Researcher: The target is an XRE family transcriptional regulator from Zooshikellaceae, possibly just one domain of it: MSELWERIRAARASASLTQEEMAEKLGVARPTIGVWETPDPSKRSKPREKMLRRIAEVTGAPYKWLVSDNSEIDPEFILQNPDLQSKNLEHRLKTQRQSNRKDLERALLELHTMVIEDTISYDDAEVIIALVSAIKGRVHKQ

The starting binder is a nanobody: DVQLQESGGGLVQAGGSLRLSCAASGSLLSMNAMGWWRQAPGKEREFVARINNNGDTFLADSVKGRFTISIDSAENTLALQMNRLKPEDTAVYYCFANGLNQYWGQGTQVTVSS

This is the structural model for those sequences.
């Protein structure tokens, strides 16, 4: 879970902005960014709603992610930090996987038939082989 | 709710080029940012490129100098031009957009053979 000051800092970093550059784009003094992003709760202040919309616009963040208290870090907000993004992605894929299990079983049966009938292209076979090998390697490491 | 659909994926030889497109049901110019992610078999998802509403672009170090991200406002599409492709670029590529919420496409396969 993250706090607003962490999300403001992360959004600014994702846009490769210094605090001074962000202050210029927002039309505020640089120290104002500092008090929004300080980890010290006794010195921290919260931007007003209109300013939070502008922060999302200038940084490229989704607005509802920026303003939601204790929200999980969304993969789309951490566009240059894949370690923070993998957890949200795995949750989405897990949910989709649960809904697609029956379709996966059908696709595997169809693929097997295509191999037996020699109707799968060499290039497609190479991709499938590489995918299976990568999955097996990941499973063995866990 | 914004719907995104990728196209332009496929098989290409190393050193070749591909152009991915992402069509949106709403105006891409109203988004705070748009971009591309990719996930290779057995690997964690990886940021590729983003373009912010003001036109600033950001690319992962692994694709700088080879990939270019752009918006075609007339076609209302996001594009990723991928040049000098390497086998390591093989992945499913996902389009995303940041507005009120975050929105994702279903992905398009890119395969680079040696």
């Amino acid at each position: 879970m993250s706090e607003l000051w962490e999300r403001i800092r992360a959004a600014r970093a994702s846009a490769s902005l210094t605090q001074e550059e962000m202050a210029e784009k927002l039309g505020v003094a640089r120290p104002t960014i500092g008090v929004w992003e300080t980890p010290d709760p006794s010195k921290r202040s919260k931007p007003r709603e209109k300013m939070l919309r502008r922060i999302a616009e200038v940084t490229g963040a989704p607005y509802k992610w920026l303003v939601s208290d204790n929200s999980e870090i969304d993969p789309e907000f951490i566009l240059q930090n894949p370690d923070l993004q993998s957890k949200n992605l795995e949750h989405r894929l897990k949910t989709q996987r649960q809904s697609n299990r029956k379709d996966l079983e059908r696709a595997l049966l169809e693929l097997h038939t295509m191999v037996i009938e020699d109707t799968i292209s060499y290039d497609d076979a190479e991709v499938i082989i590489a995918l299976v090998s990568a999955i097996k390697g990941r499973v063995h490491k866990q | 709710d914004v719907q995104l659909q990728e196209s332009g994926g496929g098989l290409v030889q190393a050193g070749g080029s591909l152009r991915l497109s992402c069509a949106a049901s709403g105006s891409l110019l109203s988004m705070n940012a748009m971009g591309w992610w990719r996930q290779a078999p057995g690997k964690e998802r990886e940021f590729v490129a983003r373009i912010n509403n003001n036109g600033d672009t950001f690319l992962a170090d692994s694709v700088k100098g080879r990939f270019t991200i752009s918006i075609d406002s007339a076609e209302n599409t996001l594009a990723l031009q991928m040049n000098r492709l390497k086998p390591e670029d093989t992945a499913v590529y996902y389009c995303f957009a940041n507005g009120l919420n975050q929105y994702w496409g279903q992905g398009t396969q890119v395969t680079v053979s040696s």

How does it sit?

Modeller: Every structure and outcome here reflects a prediction model's view of the interface, with nothing measured in a lab. Numbering runs sequentially along each chain, without an antibody scheme.

The binder grips a target loop and the helices flanking it. In CDR1, N32 rests against the target's A56, E57 and G60 and hydrogen-bonds to the A61 backbone, while A33 lies on G60. In CDR3, N98, G99 and L100 bond to the backbone of the target's G60, Y63 and K64, respectively. CDR2's R50 and F58 meet target S14 and A15, and framework aromatics cover target E76, L79 and Q80. The best design so far serves as the template for each variant.

Researcher: How does N53R with N101D stack up against the starting design on predicted binding?

Modeller: Ahead of it, so this becomes the template. In CDR2, N53 has no lasting contact, whereas arginine packs against the target's E57 and forms a salt bridge. In CDR3, N101 only grazes target P62 and K64, while aspartate settles against K64. The pose shifts, adding contact between binder L100 and target Y63 and moving binder W37 from target L79 to F77. Both substitutions complement a target charge, which plausibly helps, but their contributions can't be separated.

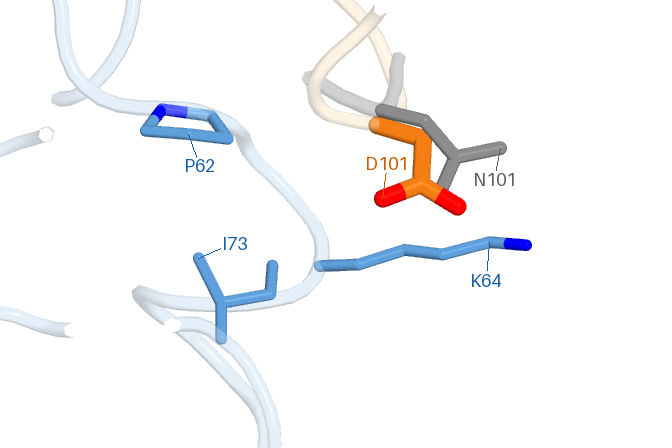
N101D near target P62, K64 and I73, with the old side chain gray, the new one orange and target residues blue. Throughout, dashed lines are the polar contacts of just the one model drawn; only those that persist from model to model count as bonds in the text.

Researcher: Can you tell me whether N98R with D101N damages the interface?

Modeller: Yes, predicted binding suffers badly, and no reliable pose emerges. The template's N98 bonds to the target's G60 backbone and lies against P62, while its D101 touches target K64. Since the starting design docks with N101, I suspect the long, charged arginine fits poorly at 98.

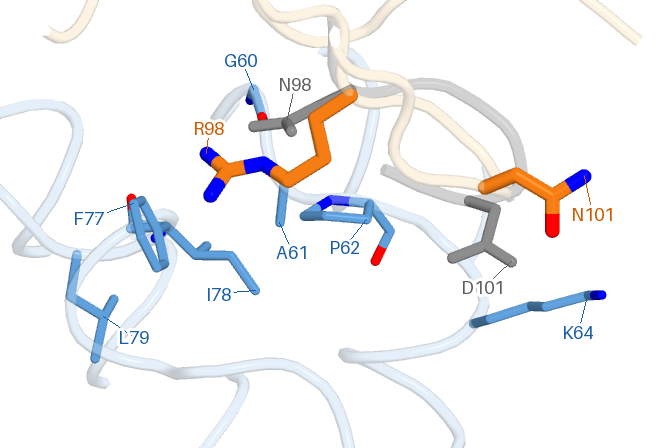
N98R and D101N laid onto the template's pose, near target G60, P62 and K64.

Researcher: For N54D, which way does predicted binding move?

Modeller: Upward, and the substitution is carried forward. In CDR2, N54 only brushes the target's K25. Aspartate is nearly the same shape but negatively charged, and it forms a salt bridge with that lysine, the likely source of the gain.

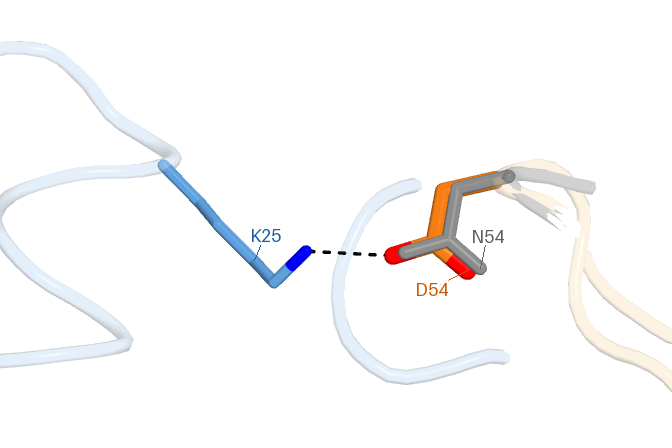
N54D beside target K25, with the old binder laid onto the new pose.

Researcher: If N52M with D54N were built, would it beat the template?

Modeller: Probably not; it is predicted to fall short. CDR2's N52 lightly touches target A15 and V58 through G60, and methionine packs against T59 and G60 in a shifted pose. But reverting binder position 54 gives up the salt bridge to target K25, which may outweigh the added packing.

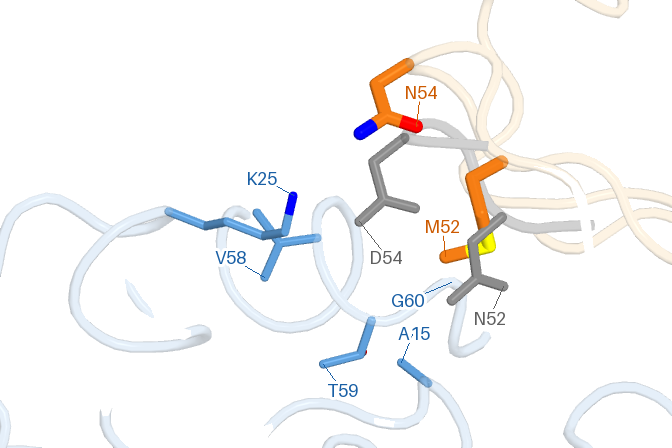
N52M and D54N with target K25, T59 and G60.

Researcher: How does G99R compare with the template?

Modeller: It is predicted to fall behind. Arginine keeps this CDR3 glycine's backbone hydrogen bond to target Y63 but adds no contact. The pose shifts, and binder D101 stops packing on target K64. Glycine's small size or flexibility may help the loop seat properly.

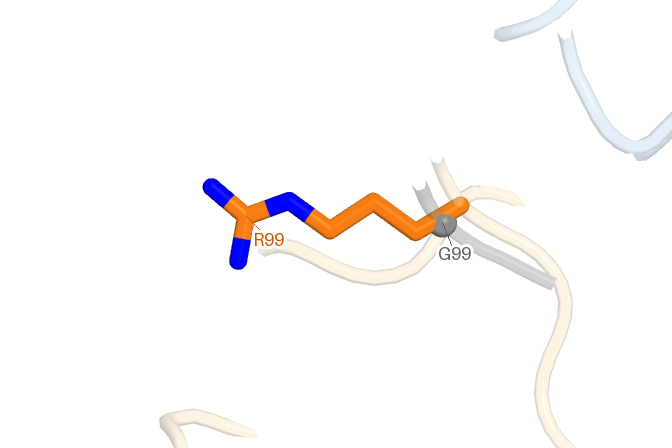
G99R with the old binder laid onto the new pose and no target residue close enough to draw.

Researcher: Does L29S with L100F harm the interface?

Modeller: No, predicted binding benefits, and this is the new template. Binder position 29, in CDR1, makes no sustained contact as either residue. In CDR3, phenylalanine keeps leucine's backbone bonds and packing with target Y63 and K64, though binder D101 loses its packing on K64. The broader ring may cover that surface better, but the contacts don't explain the gain or show which substitution supplies it.

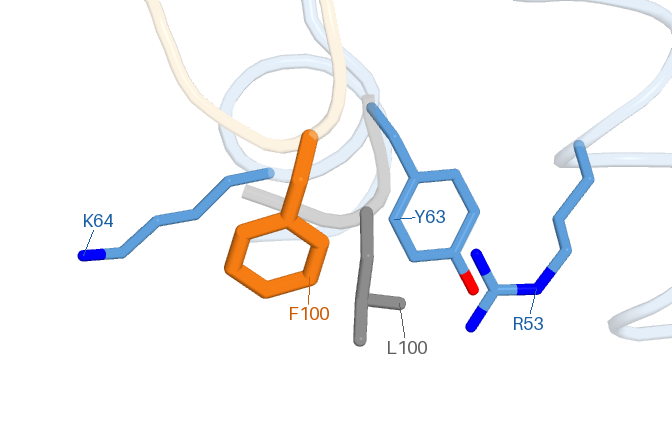
L100F beside the target's R53, Y63 and K64.

Researcher: In which direction does N32S take binding?

Modeller: Sharply downward in the prediction. In CDR1, serine keeps asparagine's packing on target E57 and G60 and its bond to the A61 backbone, even adding one to G60. However, it loses target A56, and the pose shifts, returning binder W37 to target L79. Asparagine seems to fill this spot better, though the contact changes look modest for such a drop.

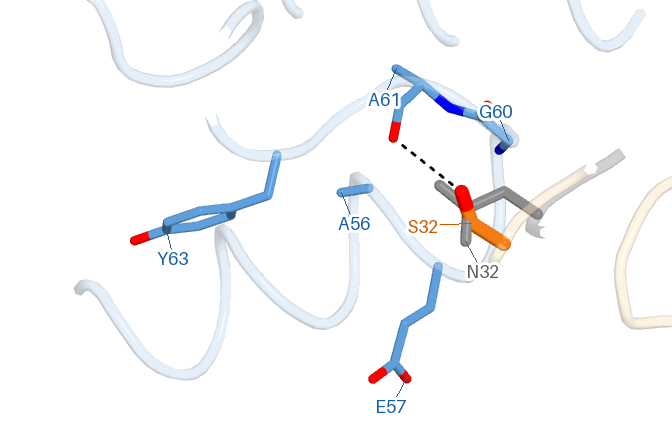
N32S among target A56, E57, G60 and A61.

Researcher: Would R50Y with D54N outperform the template?

Modeller: Probably not; it is predicted to fall far short. CDR2's R50 bonds to the target's S14 backbone, whereas tyrosine lies against L79 instead. Binder N54 has no stable hold on target K25, and in the shifted pose binder F58 leaves target A15. Losing several CDR2 anchors together probably explains the size of the drop.

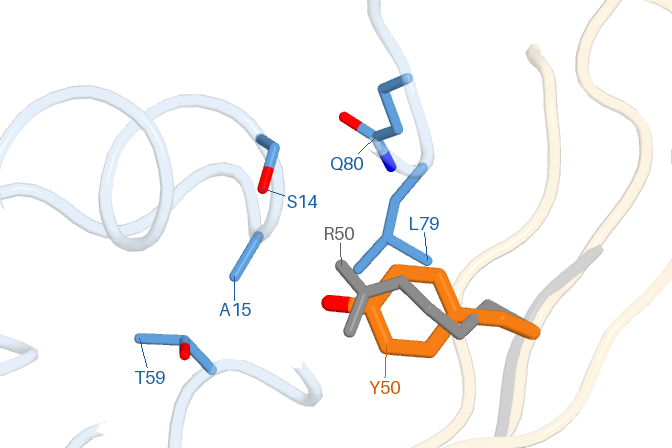
R50Y near target S14, A15 and L79, with the old binder laid onto the new pose.

Researcher: Where does A33Y with N52Q stand against the template?

Modeller: Far behind in predicted binding, with no dependable pose. In the current template, CDR1's A33 lies on target G60 and CDR2's N52 bonds to the target's T59 backbone. Both replacements are larger and may crowd this close approach to the main chain.

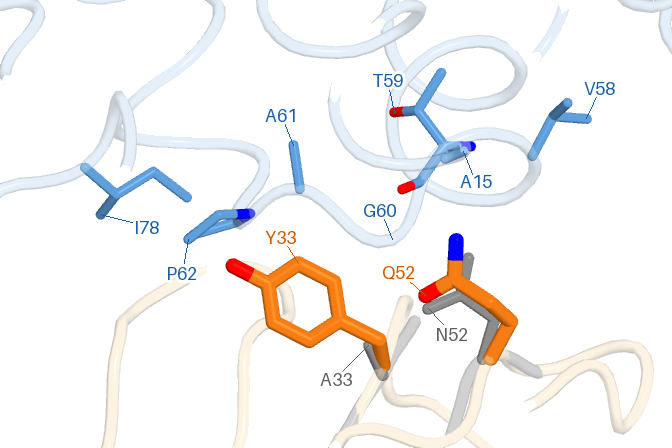
A33Y and N52Q laid onto the template's pose, near target T59 and G60.

Researcher: Is the interface damaged by G99P with D101L?

Modeller: Yes, severely, according to the prediction, which finds no convincing placement. The template's G99 bonds to the target's Y63 backbone, and its D101 now forms a salt bridge with target K64. Proline stiffens the loop and has no backbone NH to donate, while leucine has no charge, so either could disrupt CDR3.

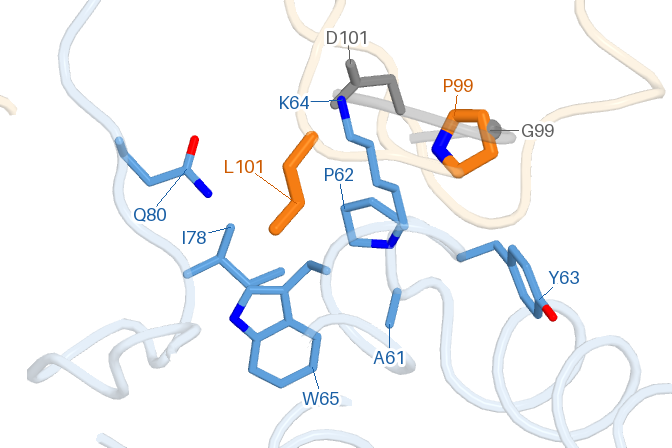
G99P and D101L laid onto the template's pose, near target P62, Y63 and K64.

Researcher: Which way does binding go with G99I and D101E?

Modeller: Steeply down in the model, and the binder's position is uncertain. Glutamate keeps the charge that pairs with target K64, though on a longer arm. Isoleucine puts branched bulk where glycine meets target Y63. Given G99R, I suspect position 99, but this pair doesn't isolate it.

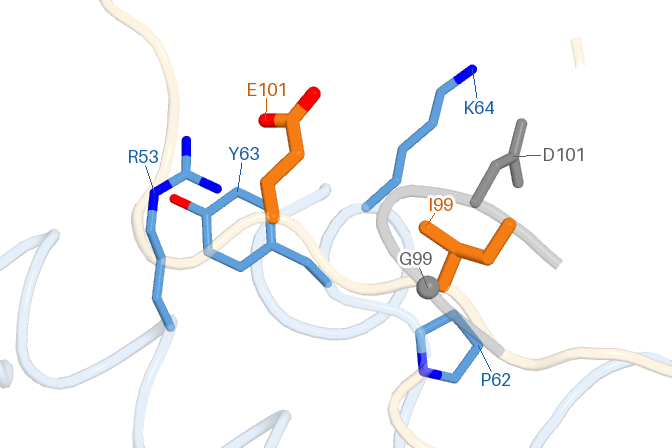
G99I and D101E laid onto the template's pose, near target Y63 and K64.

Researcher: Would a binder carrying N32V and R50Y beat the template?

Modeller: Probably not; it is predicted to do far worse and finds no trustworthy pose. Valine lacks the amide with which N32 can bond to target A61, and tyrosine replaces the arginine that holds target S14. CDR1 and CDR2 may each lose an anchor.

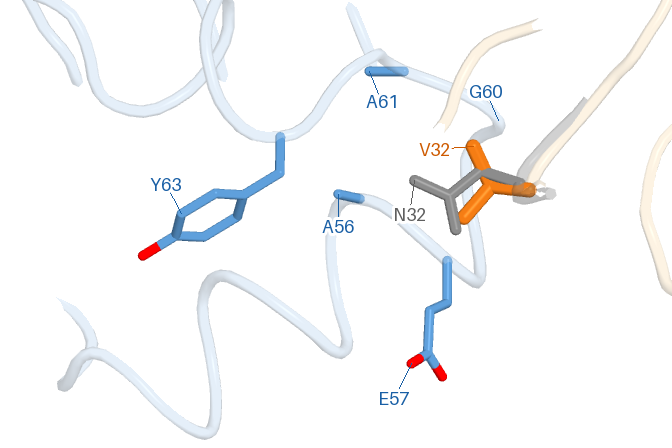
N32V laid onto the template's pose, near target A56, E57, G60 and A61.

Researcher: How does N32D with N52H measure up?

Modeller: Far behind the template in the prediction. The pose shifts, and binder D32 touches only target E57, losing A56, G60 and the bond to A61. Aspartate's side chain cannot donate a hydrogen bond and may repel that glutamate. Binder H52 leans on target T59 without asparagine's backbone bond, so both substitutions could contribute.

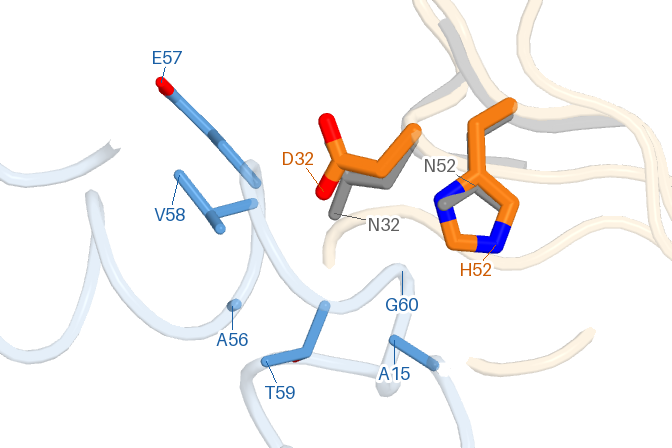
N32D and N52H near target E57, T59 and G60, with the old binder laid onto the new pose.

Researcher: Does N98Y with F100Y hurt the interface?

Modeller: Yes, binding likely suffers. Binder Y100 keeps phenylalanine's contacts with target Y63 and K64. Binder Y98 stays on target P62, reaches F77 and hydrogen-bonds to Q80, but loses the bond to the G60 backbone as the pose shifts. That bond may be worth more than the new contacts, though a cost from Y100 can't be excluded.

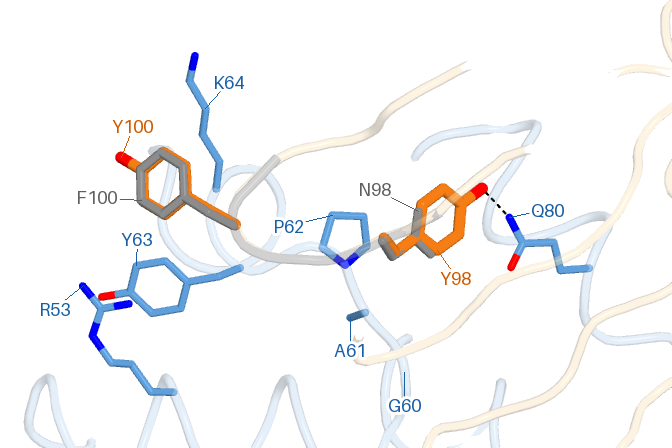
N98Y and F100Y near target G60, P62, Y63 and Q80, with the old binder laid onto the new pose.

Researcher: What is the direction of change for N52T with D101G?

Modeller: Strongly downward for predicted binding, with no settled pose. Threonine may be too short to make N52's bond to target T59. Glycine removes the charge that pairs with target K64 and may loosen CDR3.

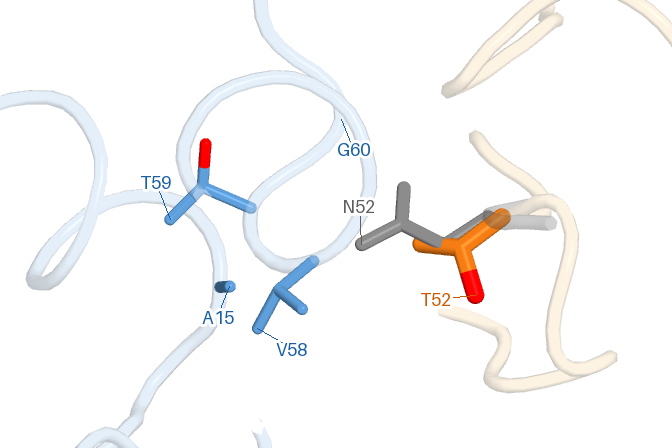
N52T laid onto the template's pose, near target A15, V58, T59 and G60.

Researcher: Would G99L with Q102S bind better than the template?

Modeller: Probably not; the prediction puts it far lower. Leucine keeps the backbone bond to target Y63. CDR3's Q102 rests on target P62, whereas serine only skims P62 and Q80. In the shifted pose, binder W37 gains packing on target L79, binder R53 packs on target E57, and binder D56 forms a salt bridge with target K25. These gains apparently don't make up for disturbing CDR3.

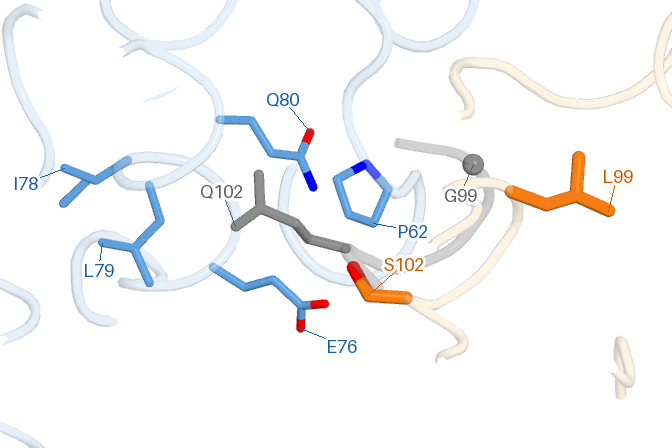
G99L and Q102S with target P62, L79 and Q80.

Researcher: How does G99F with Q102L rank against the template?

Modeller: Far behind in the prediction, without a credible pose. Phenylalanine adds a large ring where glycine bonds to target Y63, and leucine replaces the polar glutamine on target P62. Crowding at binder position 99 would fit the earlier variants, but Q102L may contribute.

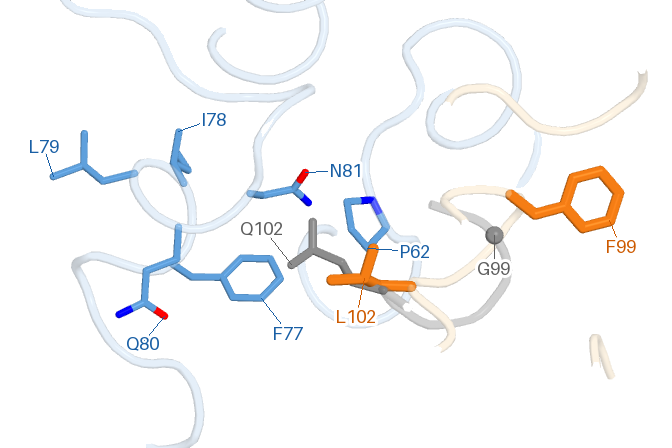
G99F and Q102L laid onto the template's pose, near target P62, F77 and Q80.

Researcher: Which design is best overall?

Modeller: The template carrying L29S, N53R, N54D, L100F and N101D: DVQLQESGGGLVQAGGSLRLSCAASGSLSSMNAMGWWRQAPGKEREFVARINRDGDTFLADSVKGRFTISIDSAENTLALQMNRLKPEDTAVYYCFANGFDQYWGQGTQVTVSS

It is predicted to bind far better than the starting design, with moderate confidence in the interface.

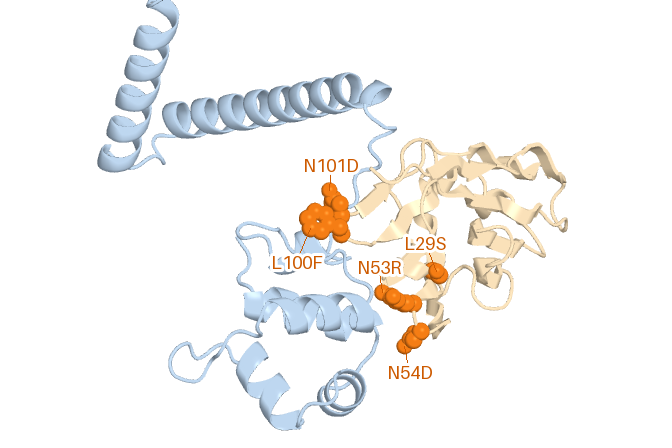
The final complex, with the target pale blue, the binder pale orange and side chains that differ from the start as orange spheres.

Researcher: What does this target want from a binder?

Modeller: The predictions favor a close fit to the target's backbone from T59 to K64. On the binder, that means asparagines at 32, 52 and 98 for hydrogen bonds, a small alanine at 33 and glycine at 99. Phenylalanine at 100 covers target Y63 and K64, and glutamine at 102 rests on target P62.

Around that core they favor complementary charges, with binder R53 facing target E57, D54 facing K25, and D101 facing K64. Binder R50 and F58 hold target S14 and A15, while framework W37 and R45 meet target E76, Q80 and P82.

They disfavor replacing binder G99, adding bulk at 33, 52 or 98, shortening N32 or making it acidic, and giving up the salt bridges or R50. Much of that evidence comes from paired substitutions, so it is clearest for N32, D54 and G99, each changed alone. Extra contacts are a poor guide when they come at the cost of the existing fit.